Biochemist: The starting design is a nanobody, numbered sequentially rather than by an antibody scheme: QVQLVESGGGSVQAGGSLRLSCAASGTTSILKAMGWFRQAPGKEREGVAALHPKYLETYYADSVKGRFTVSLDNAKNTVYLQMNSLKPEDTALYYCAASDGYSLDEKDPRVRIYWGQGTQVTVSA

Its target is an archaeal polymerase nucleotidyl transferase domain-containing protein: MIETARRRAEMVRRWREFVGMLAEAVRKVLGDADVYVFGSVVTGECVASSDVDVLVVSDRVPESMLERGALKVEIEDAAGLPVYHPFELHFVKPDEAMHYFKKIGRNILRV

In silico complex, binder last:
């Protein structure tokens, strides 16, 4: 109970290390892909319960939202993430990424 | 070998709710993904919702997000689809699907997909 929340909070604090492992898993599964981090970890407003938002951009991202969900779980498993973790993966095609970047603005880091 | 049996379909007026059930039996421990598809007359079958038990994650088609909820009763090997705020456009034959991999795409050669026989949902204006 408290131990799982503590482990999650530790991953938020060490988010750079885990995002590195996620980026490696992404490239293994999708090949050519761009990976970005955005949200409160980038703005410095994050707390222990925050999510770490990760944007994955690739031509190989499937069109179906259900299959994007399948991809998310596959990558989480490949990265060795525990069941309870703070990383929220978002998958978009390059043409969708432009609209995404407009909504996020400048608070985004490339991995 | 996995068998899926859907139930809970029926007729309802727009704005109403229905709850579909899909009971899984057989070697259900191999299943990594479960979900719901639907096929309206004259249209291709489309994915509605998926659930991935390992990470307890759920995914929805944009057309149903916020209105439909997929959930799992692991003790009963039963997946549910709670359908709220139903619209005439939701009228379709609803199928339960399950996969021994992450994908529920029939065209993915890495997975075996099991299908139910379908349950009819009809939403009148």
């Amino acid at each position: 109970m408290i131990e799982t929340a503590r482990r999650r909070a530790e991953m938020v604090r060490r988010w750079r290390e885990f995002v590195g492992m996620l980026a490696e898993a992404v490239r293994k599964v999708l090949g050519d892909a761009d990976v970005y981090v955005f949200g409160s970890v980038v703005t410095g407003e994050c707390v222990a319960s925050s999510d770490v938002d990760v944007l994955v951009v690739s031509d190989r991202v499937p069109e179906s939202m259900l299959e994007r969900g399948a991809l998310k779980v596959e990558i989480e498993d490949a990265a060795g993430l525990p069941v309870y973790h703070p990383f929220e993966l978002h998958f978009v095609k390059p043409d969708e990424a432009m609209h995404y970047f407009k909504k996020i603005g400048r608070n985004i880091l490339r991995v | 070998q996995v068998q899926l049996v859907e139930s809970g379909g029926g007729s309802v007026q727009a704005g109403g709710s229905l709850r579909l059930s899909c009971a899984a039996s057989g070697t259900t421990s191999i299943l990594k993904a479960m979900g719901w598809f639907r096929q309206a007359p004259g249209k291709e079958r489309e994915g509605v919702a998926a659930l991935h038990p390992k990470y307890l994650e759920t995914y929805y088609a944009d057309s149903v997000k916020g209105r439909f909820t997929v959930s799992l009763d692991n003790a009963k090997n039963t997946v549910y689809l709670q359908m709220n705020s139903l619209k005439p456009e939701d009228t379709a034959l609803y199928y339960c699907a399950a996969s021994d991999g992450y994908s529920l795409d029939e065209k993915d050669p890495r997975v075996r997909i099991y299908w139910g026989q379908g349950t009819q949902v009809t939403v009148s204006a």

How does the nanobody sit?

Structural biologist: Its CDR2 and CDR3 loops cover a largely acidic helical stretch of the target, Leu66 to Asp77, and the loop beyond. All structures and binding effects here come from computational prediction, not laboratory measurement.

Biochemist: Binder Asp100, in CDR3, has no steady target contact. How would binding shift with Asp100Lys?

Structural biologist: It would likely weaken greatly, and no reliable pose emerges. Direct contacts don't explain this; the charge reversal may disturb CDR3's shape.

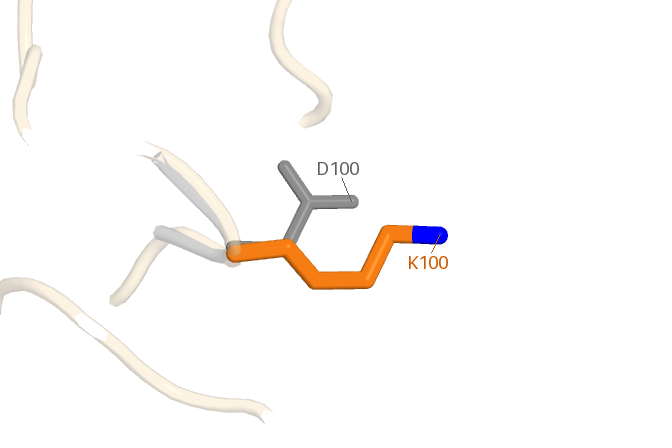
Asp100Lys overlaid on the earlier pose, old side chain gray and new orange, with no target residues, otherwise blue, close enough to draw. Dashes in these pictures mark polar contacts in a single prediction; the text follows the consensus of the predictions, so the two can differ.

Biochemist: CDR3's Ser103 hydrogen-bonds to target Glu67. Which way does binding move with Ser103Asn?

Structural biologist: Downward, by prediction. The placement becomes uncertain, perhaps because the longer amide cannot reproduce serine's hydrogen bond.

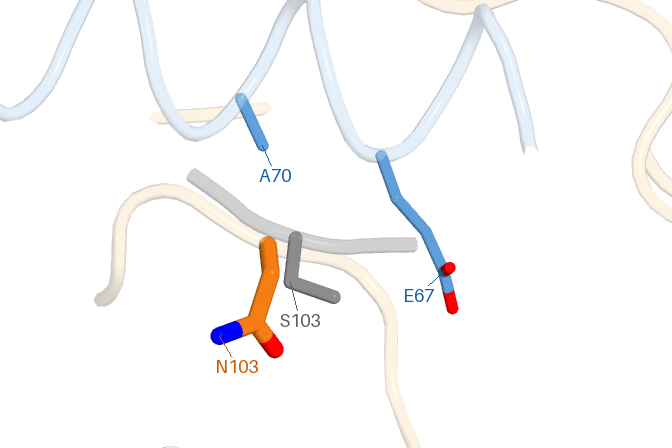
Ser103Asn beside target Glu67 and Ala70.

Biochemist: CDR2's His52 rests against target Ala70 and Val73. Would His52Val be a gain or a loss?

Structural biologist: A large predicted loss, without a dependable pose. Valine is probably too short to cover that hydrophobic patch.

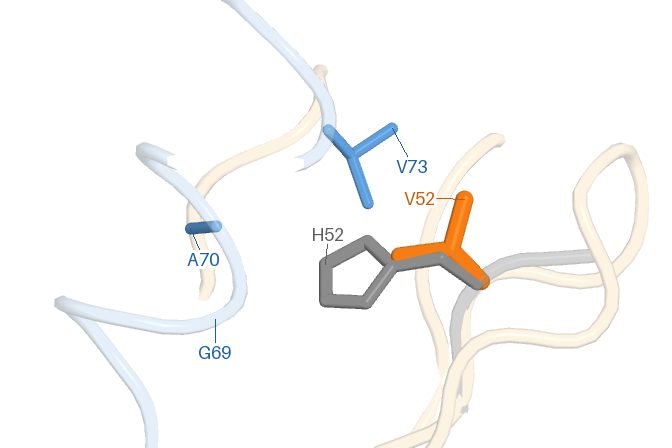
His52Val overlaid on the earlier pose, with target Gly69, Ala70 and Val73.

Biochemist: CDR2's Glu57 forms a salt bridge with target Lys72, close to target Glu76's like charge. Might Glu57Asp bind more poorly?

Structural biologist: Yes, much poorer binding is expected, and the docking is unclear. The charge is unchanged, so shorter reach is the likely problem.

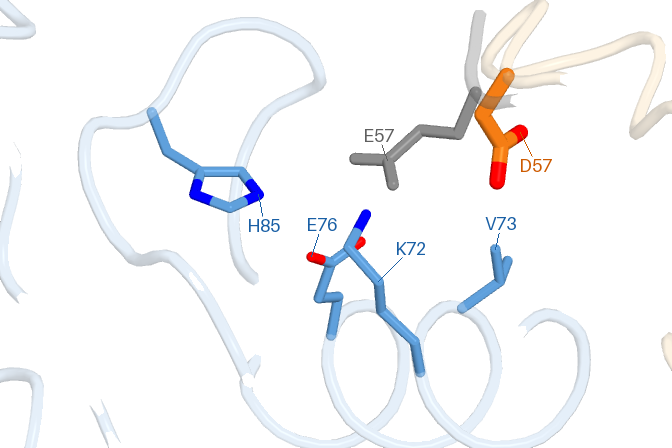
Glu57Asp with target Lys72 and Glu76.

Biochemist: Where does Glu57Arg, reversing that bridging residue's charge, land relative to the running best?

Structural biologist: On par, as modelled, so it isn't kept. Arginine pairs with target Glu76 and touches Val73, but sits near Lys72. It apparently exchanges one attraction and repulsion for another.

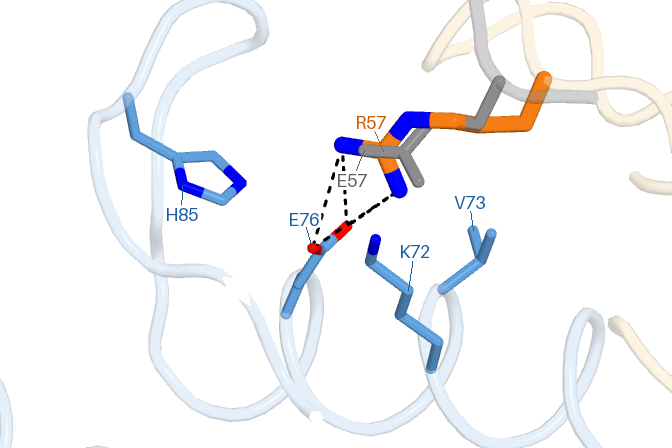
Glu57Arg with target Lys72, Val73 and Glu76.

Biochemist: Back at binder Ser103, partner of target Glu67, how would Ser103Thr shift binding?

Structural biologist: It would probably weaken, with no convincing pose. The hydroxyl survives, but the added methyl may turn it away from its partner.

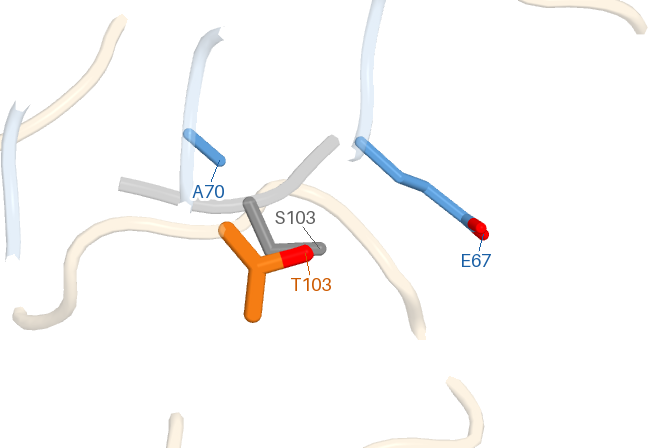
Ser103Thr beside target Glu67 and Ala70.

Biochemist: His52Tyr changes the binder's ring over target Ala70 and Val73. Which direction does binding take?

Structural biologist: Upward in the prediction, making this candidate the running best. Tyrosine touches the same residues, and its larger ring may cover them better. Nearby, binder Tyr59 takes over from Ala50 against target Leu66, and binder Tyr102 leaves target Ala70.

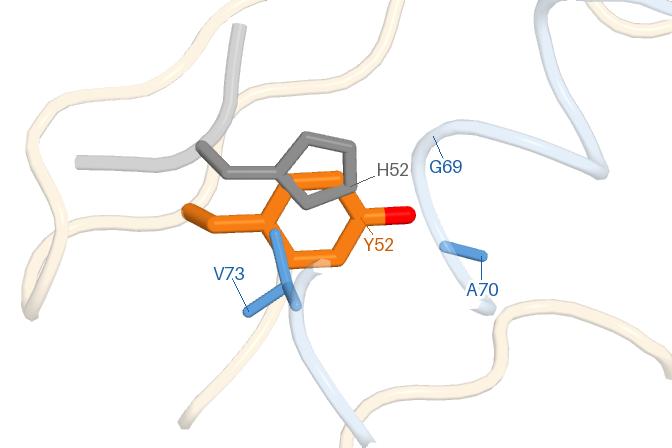
His52Tyr with target Gly69, Ala70 and Val73.

Biochemist: CDR3's Tyr102 lies against target Val73, Glu74 and Asp77. Is Tyr102Arg a gain or a loss?

Structural biologist: A large computed loss, with no settled pose. Even beside acidic residues, positive charge apparently cannot replace the ring's packing.

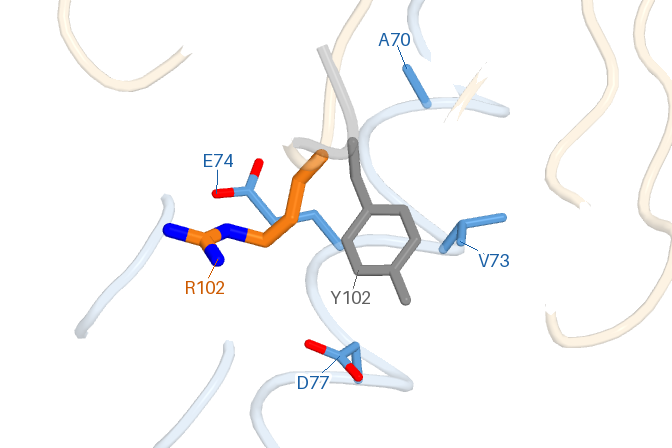
Tyr102Arg overlaid on the earlier pose, with target Val73, Glu74 and Asp77.

Biochemist: CDR2's Lys54 makes a salt bridge to target Asp77. Might Lys54Arg bind more poorly?

Structural biologist: Yes, poorer binding is expected. Arginine only grazes target Asp77 and Val83, suggesting that its broader tip cannot adopt lysine's bridging geometry.

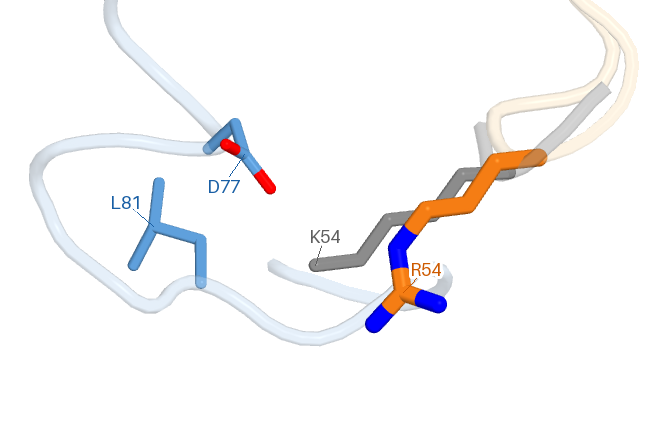
Lys54Arg near target Asp77 and Leu81.

Biochemist: And where does Lys54Glu land, changing that same partner of target Asp77?

Structural biologist: Far below the running best in predicted binding, with no trustworthy pose. An attraction presumably becomes repulsion between carboxylates.

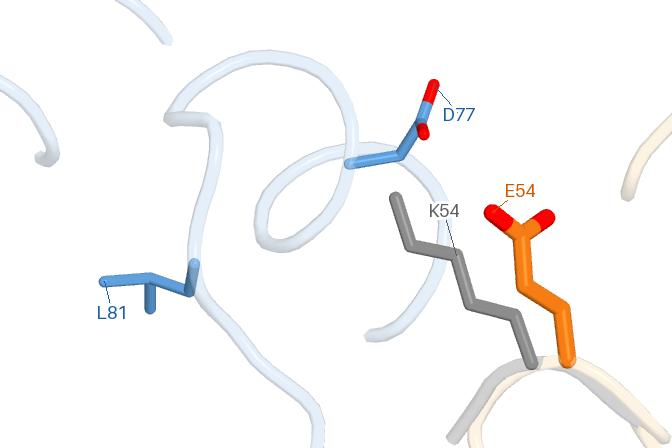
Lys54Glu near target Asp77 and Leu81.

Biochemist: Tyr102Phe removes the hydroxyl from the binder's ring on target Val73, Glu74 and Asp77. How would binding shift?

Structural biologist: It probably wouldn't, and tyrosine stays. Phenylalanine keeps those contacts, so the hydroxyl seems dispensable.

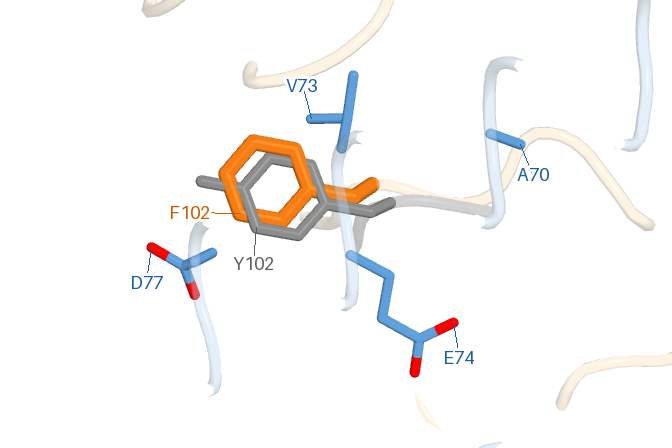
Tyr102Phe with target Val73, Glu74 and Asp77.

Biochemist: Tyr102Ile offers that same patch a branched aliphatic side chain. Which way does binding go?

Structural biologist: Sharply downward, the prediction says, and the nanobody's position is unresolved. Taken together, the substitutions here suggest that a flat aromatic ring matters more than hydrophobicity alone.

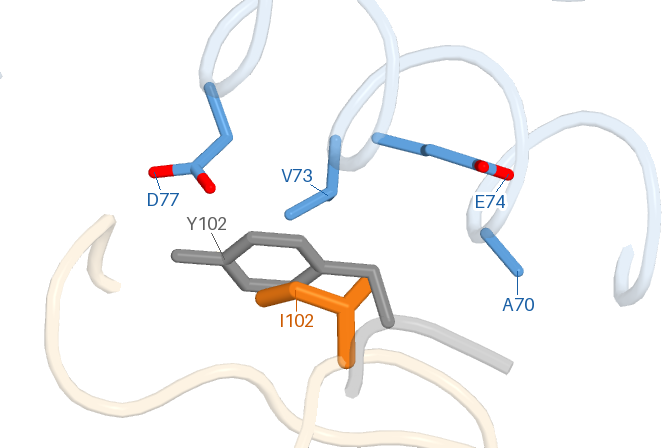
Tyr102Ile with target Val73, Glu74 and Asp77.

Biochemist: CDR1's Leu31 makes no lasting target contact. Would Leu31Ile be a gain or a loss?

Structural biologist: A predicted loss. Isoleucine makes none either, so the contacts leave this unexplained.

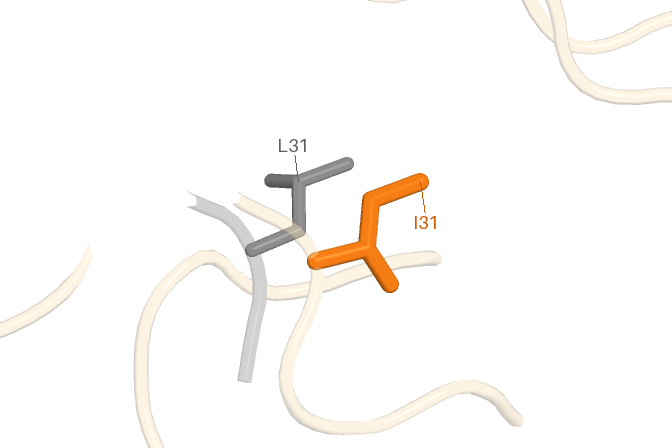
Leu31Ile, with no target residue close enough to draw.

Biochemist: CDR2's Ala50 now only brushes target Leu66. Might Ala50Val bind more poorly?

Structural biologist: No, similar binding is expected, and alanine stays. Valine does nestle against that leucine, but the extra hydrophobic contact seems to add little.

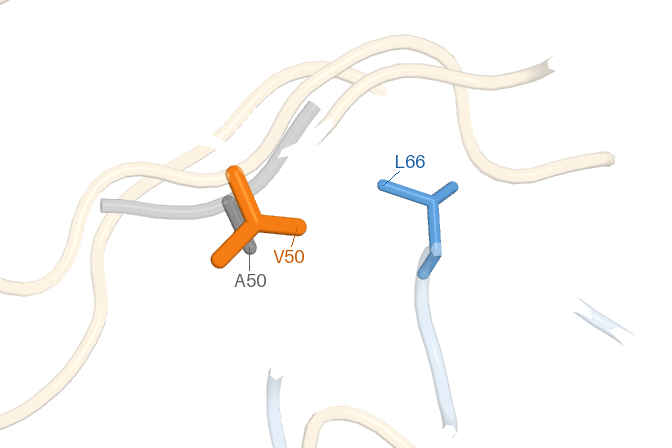
Ala50Val beside target Leu66.

Biochemist: CDR2's Tyr55 contacts target Val73, Glu76, Asp77 and Val83, and hydrogen-bonds to the backbone of Glu76, Asp77 and Leu81. Where does Tyr55Arg land?

Structural biologist: Far above the running best in predicted binding, so it is carried forward. Arginine forms salt bridges with target Glu76 and Asp77, hydrogen-bonds to the backbone of Leu81 and Pro82, and still lies against Val73 and Glu76. Its positive, hydrogen-donating tip probably suits this cluster of carboxylates and carbonyls at the helix end. Binder Lys54 loses its salt bridge, while binder Leu56 reaches target Val83.

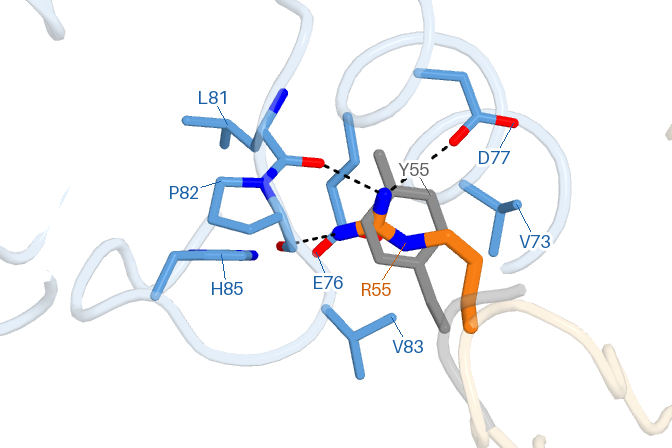
Tyr55Arg with target Val73, Glu76, Asp77, Leu81 and Pro82.

Biochemist: In this running best, binder Ser103 has no steady contact. How would Ser103Arg shift binding?

Structural biologist: No real shift is predicted, so serine remains. Arginine pairs with target Glu74 while binder Arg110 loses that same partner, so one salt bridge probably just replaces another.

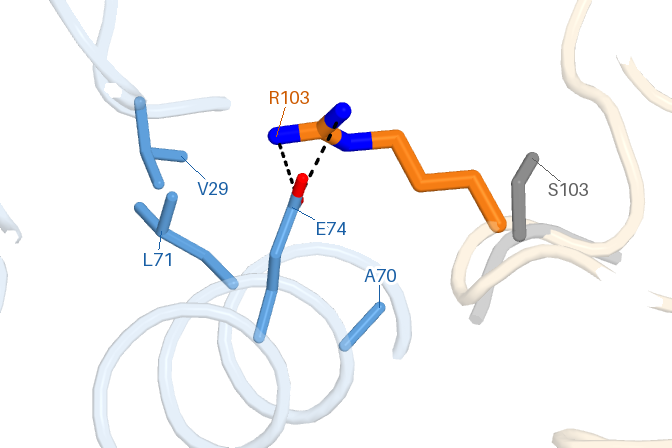
Ser103Arg with target Val29, Ala70, Leu71 and Glu74.

Biochemist: CDR3's Asp105 sits near target Glu67, also negative. Which direction does binding take with Asp105Ala?

Structural biologist: Upward, as computed, giving a new running best. Alanine scarcely meets that glutamate, so relief of repulsion is the likely benefit. Among other shifts, binder Tyr59 gains packing and a hydrogen bond with target Lys72, while binder Arg110 loses its bridge to target Glu74.

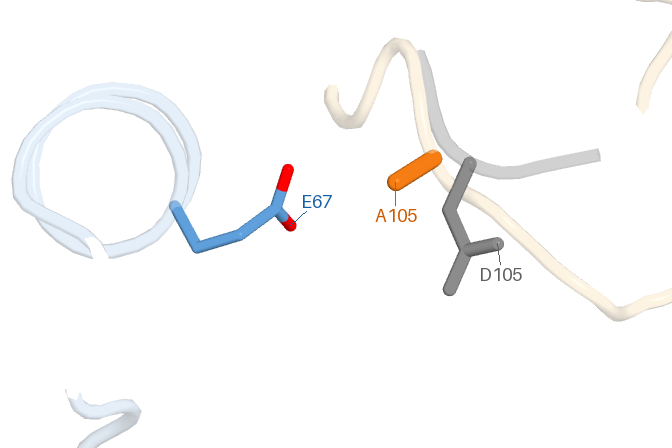
Asp105Ala beside target Glu67.

Biochemist: Binder Arg55 engages target Glu76, Asp77 and the neighbouring backbone. Would Arg55Thr be a gain or a loss?

Structural biologist: A large predicted loss. Threonine merely skims target Val83, presumably lacking the reach and charge for that network. Binder Lys54 regains target Asp77, but binder Tyr59 loses target Lys72.

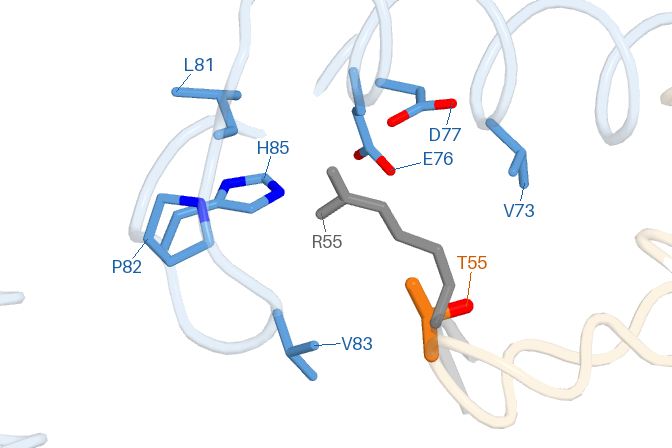
Arg55Thr with target Glu76, Asp77, Leu81, Pro82 and Val83.

Biochemist: Which candidate is best overall?

Structural biologist: The one carrying His52Tyr, Tyr55Arg and Asp105Ala. It is predicted to bind far better than the start, with a confidently modelled interface: QVQLVESGGGSVQAGGSLRLSCAASGTTSILKAMGWFRQAPGKEREGVAALYPKRLETYYADSVKGRFTVSLDNAKNTVYLQMNSLKPEDTALYYCAASDGYSLAEKDPRVRIYWGQGTQVTVSA

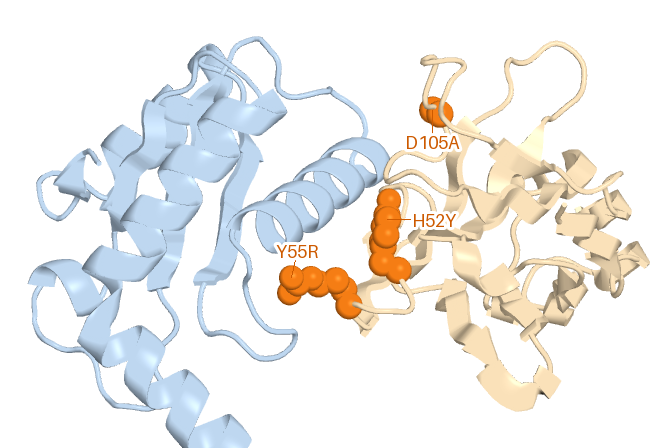
The whole final complex, target pale blue and binder pale orange, with side chains that differ from the start as orange spheres.

Biochemist: So what does this target want from a binder?

Structural biologist: The predictions favor arginine at binder position 55, meeting target Glu76, Asp77 and the adjacent loop's backbone. They also favor aromatic rings over the helix around target Val73: tyrosine at binder position 52, and tyrosine or phenylalanine at 102. Binder Tyr59 and a long charged residue at 57 flank target Lys72, while neutral Ala105 and Ser103 suit the part of the binder facing target Glu67.

In the binder, they argue for keeping Lys54, and also Leu31 and Asp100 despite their lack of steady contact. They disfavor short replacements at 52, 55 and 57, losing the ring at 102, and acidic side chains at 54 or 105, where they face the target's own negative charges.